# Side-chain swaps in a minibinder against bacterial DNA topoisomerase IV

Target, bacterial DNA topoisomerase IV: MKKNKPYFNRLKIKILPLIIYFCSMKIKYFYLLITAVCFSSCYNPERKCADFKTGEFTFDYEINGEEKTGRFTRDKEFSVEYYENKIDSSSVRWINDCEFVLKSLNDQSSIHFKILETTKESYTFEYSNAVRDPKKELIVKRGTATRVK

Starting minibinder: QPPSGAFLPFYLFRRLIRKLLREAGDDDDDDEDDDERKAKVQDKAFELLSAYSAEELEEYLDQ

In silico complex, binder last:
């Protein structure tokens, strides 16, 4: 597209808008890329484990293909579980903001819990045997509890 | 998405503990320390929770 031009000024004018367009498009893409990277890098929500130290919670489970919902409460000293027309109580001992031990008041079994993630109304957790056998691999199970109110 | 058996293993854990304690008492093993017996039972309960499904454990517990 090379025409010998008496319109050199017009070509400069047309080239100038193209340069501005490329600068604008590069700036837009650069800004969009920086924004995307910032959002991706900043996605690390803080765990708010202390918000779940007390309350009433439900959890879902499945037996024989049937979904069921259990309920428990936790206060500063005790956790009370409600299942199959029974009530089981445990003492609660917090190791840190996100880890606690339940010790059964009935049989003294001890289960260690670690909160992994929290939302506004729920937390996920791991639990394992609080009584360690260094000869055995630690068996870890996971669950989710949802606040009722 | 929902983790099946979130508190079901804990509920099953308590039932397993109680069943295993009854079975250990029937063997009349007086040489064992009470704390050692309870530790063995708790380890066994976790092994069963790891090895079997909730359905299989319910069948065992109903025996």
């Amino acid at each position: 597209m090379k025409k010998n031009k008496p319109y050199f000024n017009r070509l400069k004018i047309k080239i100038l808008p193209l340069i501005i367009y490329f600068c604008s498009m590069k700036i837009k893409y650069f800004y969009l890329l920086i924004t995307a990277v910032c959002f991706s890098s900043c996605y690390n929500p803080e765990r708010k484990c202390a918000d779940f130290k007390t309350g009433e919670f439900t959890f879902d489970y499945e037996i024989n293909g049937e979904e069921k919902t259990g309920r428990f409460t936790r206060d500063k000293e005790f956790s009370v579980e409600y299942y199959e027309n029974k009530i089981d109580s445990s003492s609660v001992r917090w190791i840190n903001d996100c880890e606690f031990v339940l010790k059964s008041l009935n049989d003294q079994s001890s289960i260690h819990f670690k909160i992994l993630e929290t939302t506004k109304e729920s937390y996920t957790f791991e639990y394992s045997n609080a009584v360690r056998d260094p000869k055995k691999e630690l068996i870890v199970k996971r669950g989710t509890a949802t606040r009722v109110k | 998405q929902p983790p099946s058996g979130a508190f079901l293993p804990f509920y099953l854990f308590r039932r397993l503990i109680r069943k295993l304690l009854r079975e250990a008492g029937d063997d009349d093993d007086d040489d064992e320390d009470d704390d050692e017996r309870k530790a063995k039972v708790q380890d066994k309960a976790f092994e069963l929770l790891s090895a079997y499904s909730a359905e299989e454990l319910e069948e065992y517990l109903d025996q």

Nothing was tested at the bench, so all structures and changes in binding described here are computed predictions.

## Trial 1: P9K/R14M

In the starting binder, loop residue Pro9 rested on target Tyr127. Arg14, in helix 1, formed salt bridges with target Glu81 and Asp88 and hydrogen bonds with Ser90 and Ser104. With P9K/R14M, computed binding went down, and the starting design remained the parent. The variant could not be placed reliably. Methionine cannot reproduce arginine's polar contacts, a plausible cost, although Lys9 may also have contributed.

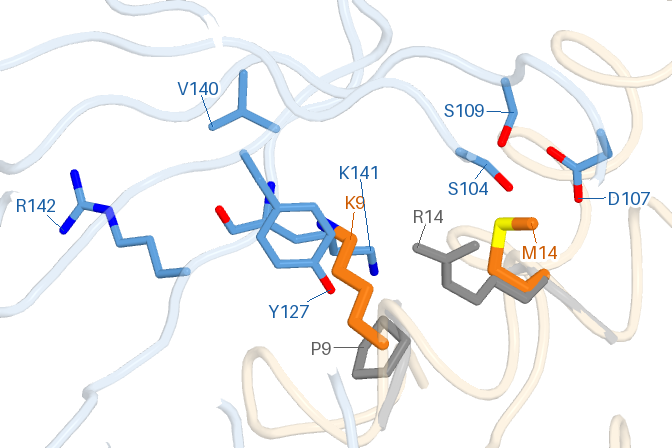
P9K/R14M near target Ser104 and Tyr127, with old side chains gray, new ones orange and target residues blue. Throughout, dashed lines are the polar contacts of just the one model drawn; only those that persist from model to model count as bonds in the text.

## Trial 2: R14F/D43E

This trial replaced binder Arg14 with an aromatic ring and lengthened Asp43, a helix 2 residue that hydrogen-bonded to target Asn129 near the like-charged Asp133. Computed binding was essentially unchanged, and the parent was kept. No dependable pose emerged, so the contacts could not explain why losing the arginine was tolerated here.

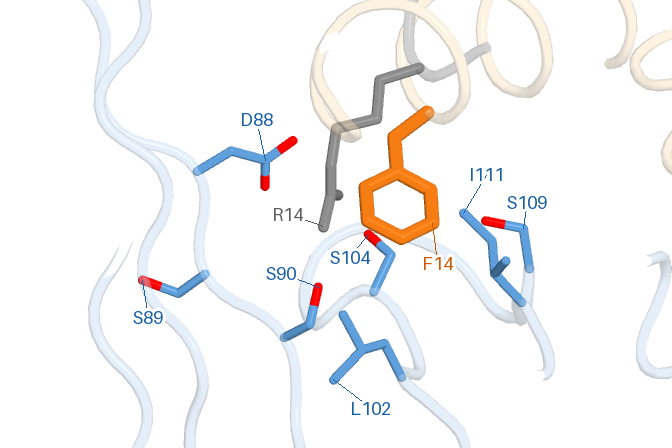
R14F beside target Asp88, Ser90 and Ser104.

## Trial 3: F10R/F46Y

Binder Phe10, in helix 1, lay against target Glu81 and Ile111, while Phe46, in helix 2, covered target Ser128, Asn129 and Ile139. Swapping them for arginine and tyrosine sent computed binding down, and neither swap was retained. The pose was uncertain. A charge beside the nonpolar Ile111 may have been costly, but its effect could not be separated from that of the added hydroxyl.

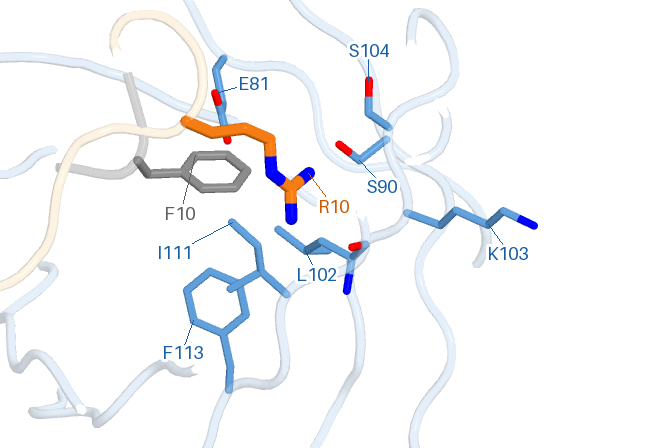
F10R among target Glu81, Leu102, Ile111 and Phe113.

## Trial 4: L21R/L48M

Two binder leucines were swapped: Leu21 in helix 1, which grazed target Asp107, and Leu48 in helix 2, which had no lasting target contact. Computed binding went up, and the variant became the parent.

Arg21 hydrogen-bonded to the backbone of target Asp107, whereas Met48 still had no steady partner. In the binder's loop, Phe7 gained target Tyr127, Pro9 moved from Tyr127 to Phe59 and Tyr61, and Leu8 left Tyr61 and Ile63. A long hydrogen-bond donor probably suited the acidic target loop better than leucine, though neither swap was tested alone.

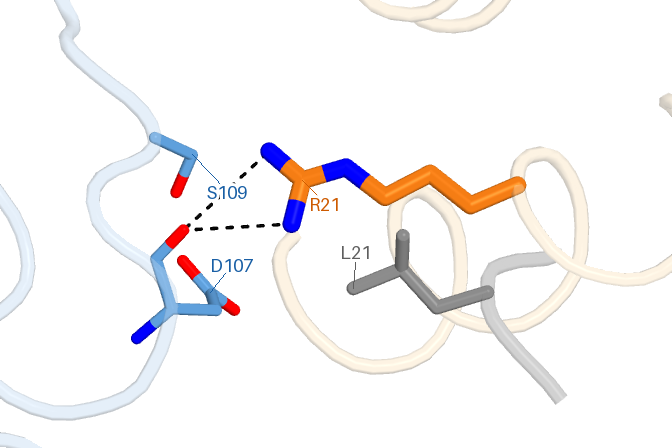
L21R next to target Asp107 and Ser109.

## Trial 5: D43H/E47D

On helix 2 of the new parent, Asp43 hydrogen-bonded to target Asn129, and Glu47 paired with target Lys136 while touching Ile139. D43H/E47D left computed binding about level and was not adopted. His43 kept the hydrogen bond and leaned on target Val131 and Asp133, and Asp47 kept the salt bridge. Preserving both polar links may explain the tolerance.

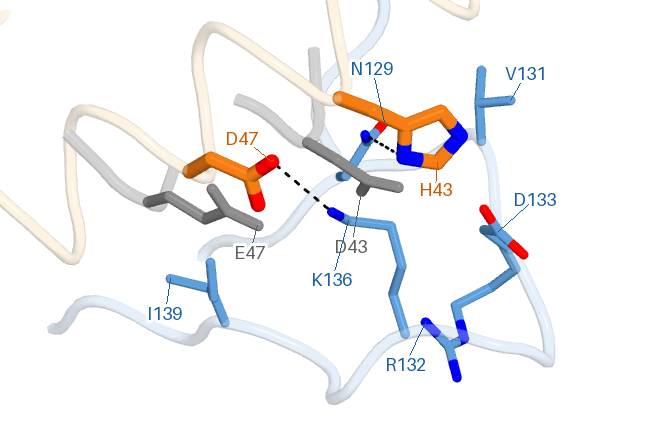
D43H/E47D facing target Asn129, Val131, Asp133 and Lys136.

## Trial 6: F7Q/L12P

Binder Phe7 sat among the aromatic target residues Phe59, Phe125 and Tyr127, and Leu12, in helix 1, touched target Tyr83. Computed binding fell with F7Q/L12P, so the parent stood. The variant's placement was unreliable. Polar glutamine probably matched the aromatic patch poorly, and proline, which lacks a backbone NH, may have disturbed the helix.

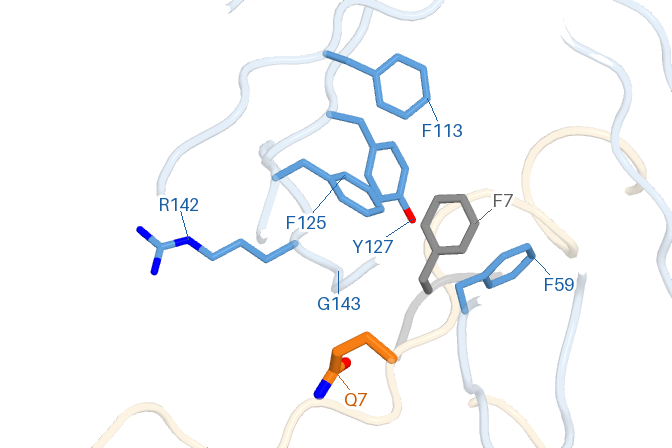
F7Q among target Phe59, Phe125 and Tyr127.

## Trial 7: L8Y/L49S

Tyrosine replaced the binder's loop residue Leu8, which only brushed target Tyr127, and serine replaced Leu49 of helix 2, which lay along target Lys141. The pair brought computed binding down and was discarded. Tyr8 found no stable contact, and Ser49 met Lys141 through a backbone hydrogen bond. Nonpolar packing was apparently given up for little return.

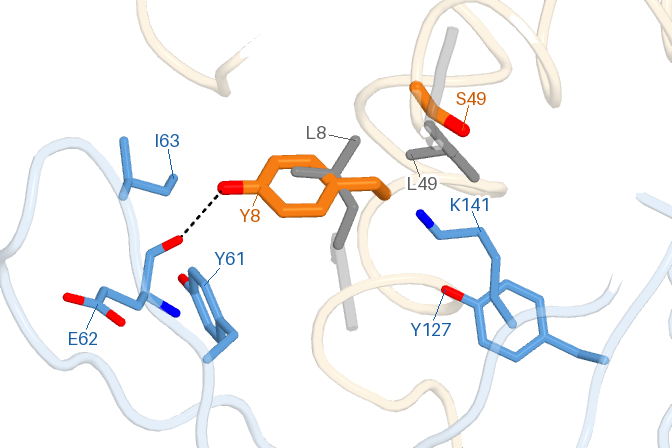
L8Y/L49S with target Tyr61, Ile63, Tyr127 and Lys141.

## Trial 8: F7L/Y11I

Aliphatic side chains replaced two binder rings: Phe7, in the aromatic patch, and Tyr11 of helix 1, which rested on target Tyr83 and Lys86. Computed binding went down, leaving the parent in place. No trustworthy pose was obtained. The smaller side chains may have covered these surfaces less well, but either swap could have been responsible.

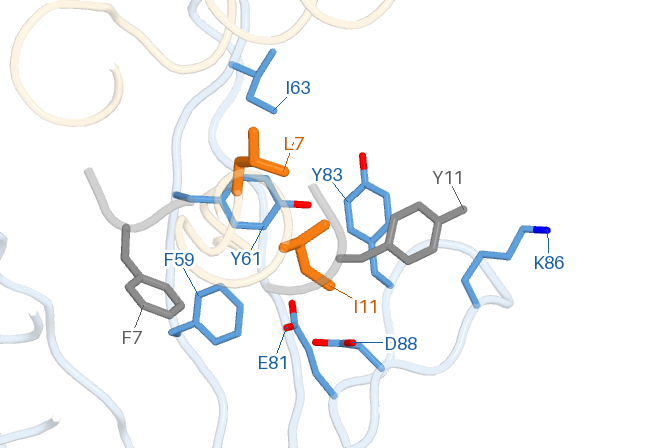
F7L/Y11I near target Phe59, Tyr61, Tyr83 and Lys86.

## Trial 9: F7P/R14F

Binder Phe7, in the aromatic patch, became proline. Arg14, which bridged to target Asp88, hydrogen-bonded to Ser90 and Ser109 and touched Ser104, became phenylalanine. The result was a drop in computed binding, and the parent was retained. Pro7 only skimmed the target, while Phe14 lay against target Asp88, Ser104 and Ile111 without polar bonds. Both losses could have mattered.

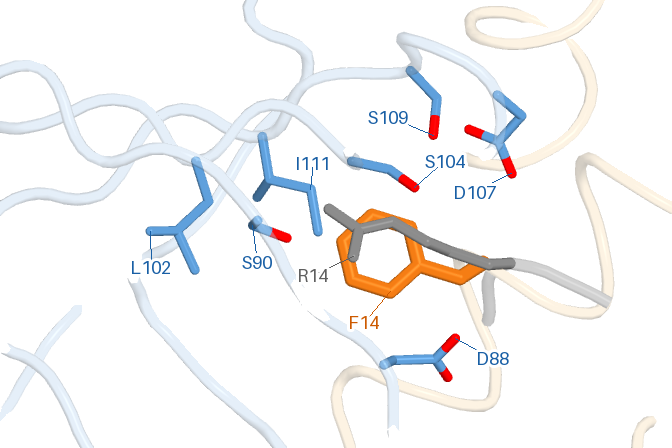
R14F against target Asp88, Ser104 and Ile111.

## Trial 10: F10Y/L12H

Binder Phe10 fitted against target Glu81, Leu102 and Phe113, with a backbone hydrogen bond to Glu81, and Leu12 contacted target Tyr83. Under F10Y/L12H, computed binding declined, and the swaps were dropped. The pose could not be established. Both swaps added polar groups at packing sites, which may have carried a desolvation cost.

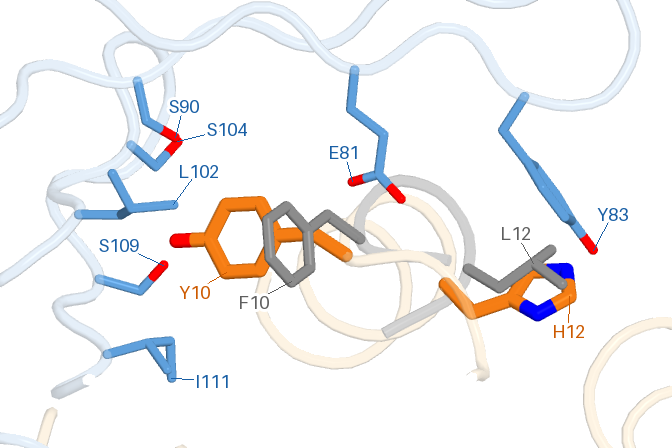
F10Y/L12H beside target Glu81, Tyr83 and Leu102.

## Trial 11: P9W/E55H

Binder Pro9 nestled against target Phe59, Tyr61 and Tyr83, and Glu55, in helix 3, touched target Asn64. Tryptophan and histidine at these positions drove computed binding sharply down, and the parent was kept. The variant had no reliable pose. Trading a compact, rigid proline for a bulky indole may have disrupted the loop's fit, although His55 could not be excluded.

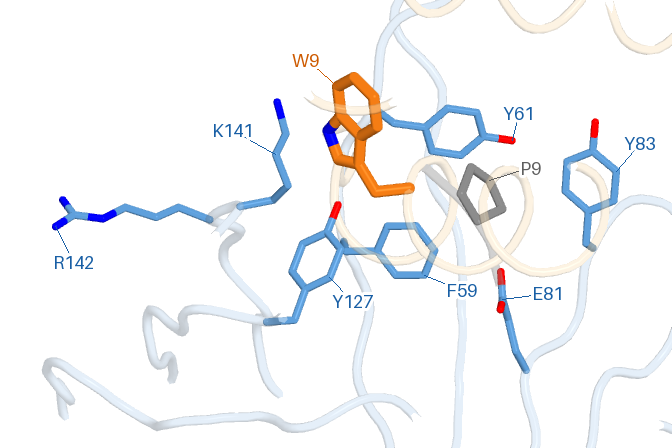
P9W among target Phe59, Tyr61 and Tyr83.

## Trial 12: F10L/K38Q

Leucine replaced binder Phe10 at its site against target Glu81, Leu102 and Phe113. Glutamine replaced Lys38, a helix 2 residue without a steady target contact. Computed binding went up by a large margin, making this variant the parent.

Leu10 kept the backbone hydrogen bond to Glu81 and the contact with Phe113, while Gln38 just reached target Ser109. Binder Arg14 gained a hydrogen bond to the backbone of target Leu102, although Arg21 and Glu47 lost their polar links to the target. The smaller leucine may have let helix 1 settle more closely, but the swaps were not separated.

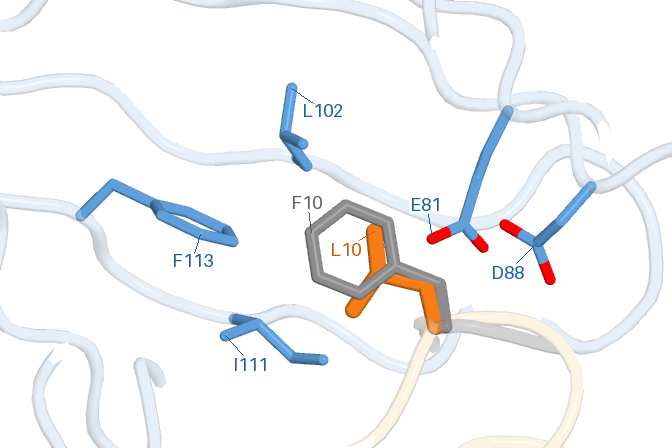
F10L beside target Glu81, Leu102 and Phe113.

## Trial 13: F7Y/E55N

Binder Phe7 now touched target Arg142 and Gly143 as well as the aromatic patch, and Glu55 still met target Asn64. Computed binding hardly moved with F7Y/E55N, which was not carried forward. Tyr7 kept the aromatic contacts and hydrogen-bonded to target Glu81, and Asn55 stayed on Asn64. The new bond perhaps only repaid the cost of stripping water from the hydroxyl.

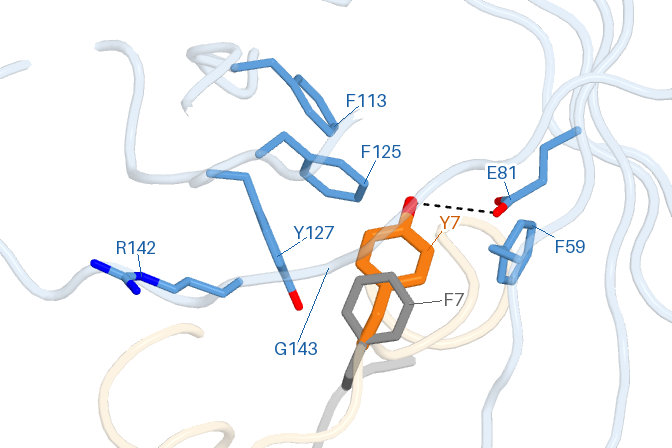
F7Y with target Phe59, Glu81, Phe125 and Tyr127.

## Trial 14: R14H/A39F

Binder Arg14 bonded to target Asp88, Ser90, Ser109 and the Leu102 backbone. Ala39, in helix 2, touched target Val131 and made a backbone hydrogen bond to Asn129. R14H/A39F lowered computed binding and was set aside. His14 hydrogen-bonded only to Asp88. Phe39 spread over target Val131, Arg132, Asp133 and Lys136, while binder Asp43 lost its bond to Asn129. The added packing apparently did not offset the thinner polar network.

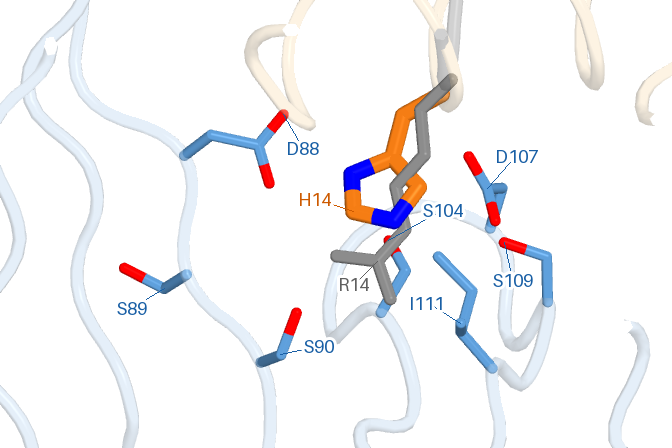
R14H near target Asp88, Ser90 and Ser104.

## Trial 15: P9S/L10F

Serine replaced binder Pro9, which lay on target Phe59, Tyr61 and Tyr83, and Leu10, against target Phe113, reverted to phenylalanine. Computed binding went steeply down, so the parent remained. The binder shifted, leaving Ser9 in marginal contact with target Tyr127 and Phe10 against Glu81, Ile111, Phe113 and Tyr127. This was consistent with a preference for proline followed by leucine, without showing which mattered more.

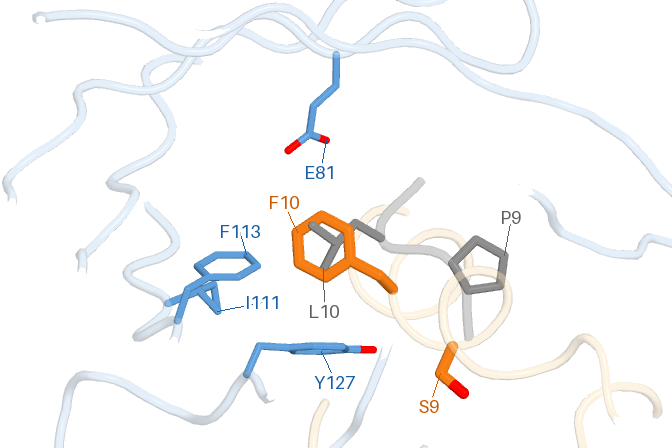
P9S/L10F with target Glu81, Ile111, Phe113 and Tyr127.

## Trial 16: F13L/E55D

Two binder side chains were made smaller: Phe13 in helix 1, which touched target Ile111, and Glu55, which touched target Asn64. Computed binding rose, and the variant took over as parent.

Leu13 contacted target Tyr127 as well as Ile111, and Asp55 added a hydrogen bond to the Asn64 backbone. Elsewhere, binder Leu10 reached Ile111, Leu8 made a backbone hydrogen bond to Tyr127, and Arg21 bonded to target Gln108, though some contacts from helices 2 and 3 were lost. Either swap may have allowed a closer fit.

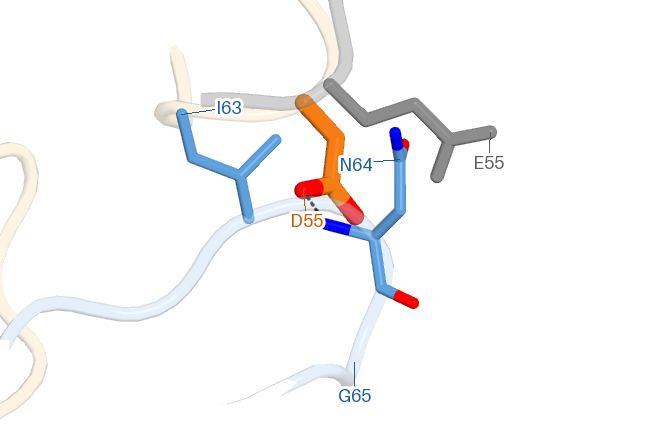
E55D beside target Ile63, Asn64 and Gly65.

## Trial 17: A6T/E58V

The binder's loop residue Ala6 grazed target Lys141, and Glu58, in helix 3, lay on target Ile63 and hydrogen-bonded to Asn64. After A6T/E58V, computed binding held steady, and the parent was kept. Thr6 remained peripheral, and Val58 retained only the Ile63 contact, suggesting that the lost hydrogen bond contributed little.

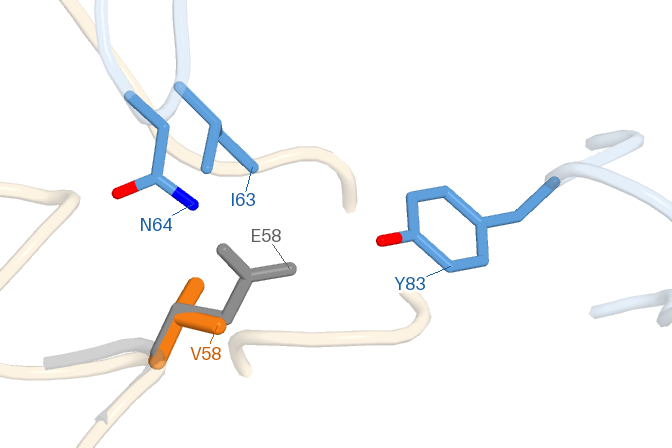
E58V near target Ile63, Asn64 and Tyr83.

## Trial 18: F7P/R14F

This pair recurred on the current parent, where Phe7 contacted target Phe59, Tyr61, Phe125 and Tyr127, and Arg14 held its network around target Asp88. Computed binding again went down, and the pair was rejected. This time Pro7 retained much of the aromatic packing, whereas Phe14 touched target Asp88, Ser104, Ser109 and Ile111 without polar bonds. The missing arginine was therefore the likelier cause.

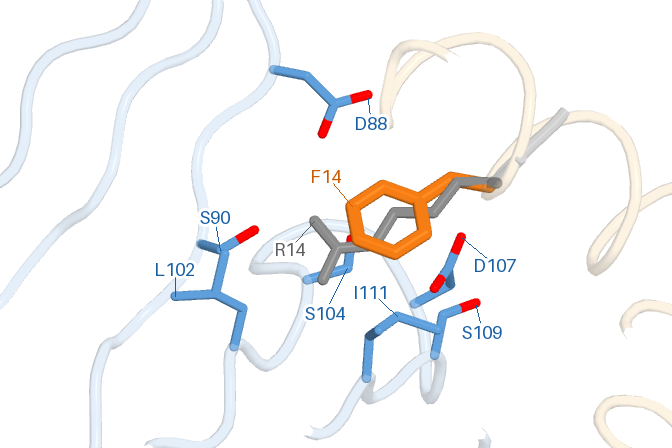
R14F among target Asp88, Ser104, Ser109 and Ile111.

## Trial 19: F7P/A54N

Proline again replaced binder Phe7 in the aromatic patch, and asparagine replaced Ala54, a helix 3 residue that skimmed target Glu62 and Ile63. Computed binding stayed about the same, and the parent stood. Pro7 rested on target Phe125, Tyr127, Arg142 and Gly143, and Asn54 hydrogen-bonded to the Glu62 backbone. This further implicated R14F in trial 18, unless Asn54 masked a cost of proline.

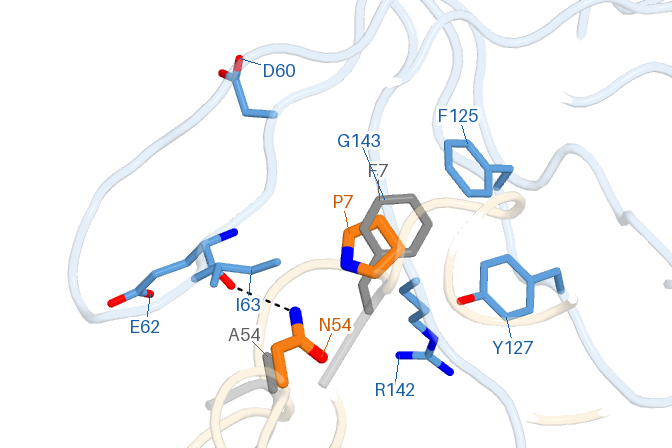
F7P/A54N with target Glu62, Ile63, Phe125 and Tyr127.

## The final design and what the predictions favor

The best design came from trial 16 and carried F10L/F13L/L21R/K38Q/L48M/E55D. Its computed binding was far above that of the starting design, and its interface was predicted with confidence.

Final minibinder: QPPSGAFLPLYLLRRLIRKLRREAGDDDDDDEDDDERQAKVQDKAFEMLSAYSADELEEYLDQ

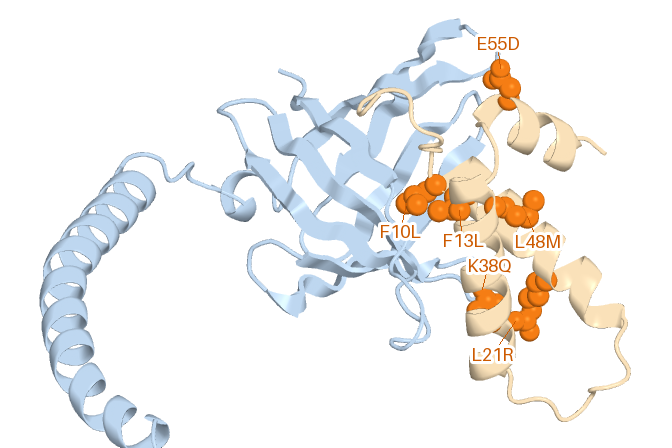
The final complex, with the target pale blue, the binder pale orange and side chains that differ from the start shown as orange spheres.

The predictions favored a nonpolar binder loop on the target's aromatic strand residues, with Phe7 against Phe59, Tyr61, Phe125 and Tyr127, and Pro9 against Phe59, Tyr61 and Tyr83. Position 7 also accepted tyrosine and, in one pairing, proline. In helix 1, they favored leucine at positions 10 and 13 near target Ile111, and Tyr11 and Leu12 on target Tyr83. Binder Arg14 supplied the main polar anchor around target Asp88, although one early variant tolerated its loss, and Arg21 reached the target loop at Gln108.

In helix 2, binder Phe46 and Leu49 supplied nonpolar packing, while Gln42 and Asp43 bonded to target Asn129. In helix 3, the short Asp55 bonded to target Asn64. Binder positions 6, 43, 47, 54 and 58 tolerated the swaps tried.

Because all swaps came in pairs, preferences at single positions remain inferences. With that limit, the predictions argue against tryptophan or serine at binder position 9, glutamine or leucine at 7, large or polar side chains at 10, proline or histidine at 12, and replacements for Arg14 that cannot keep its polar network.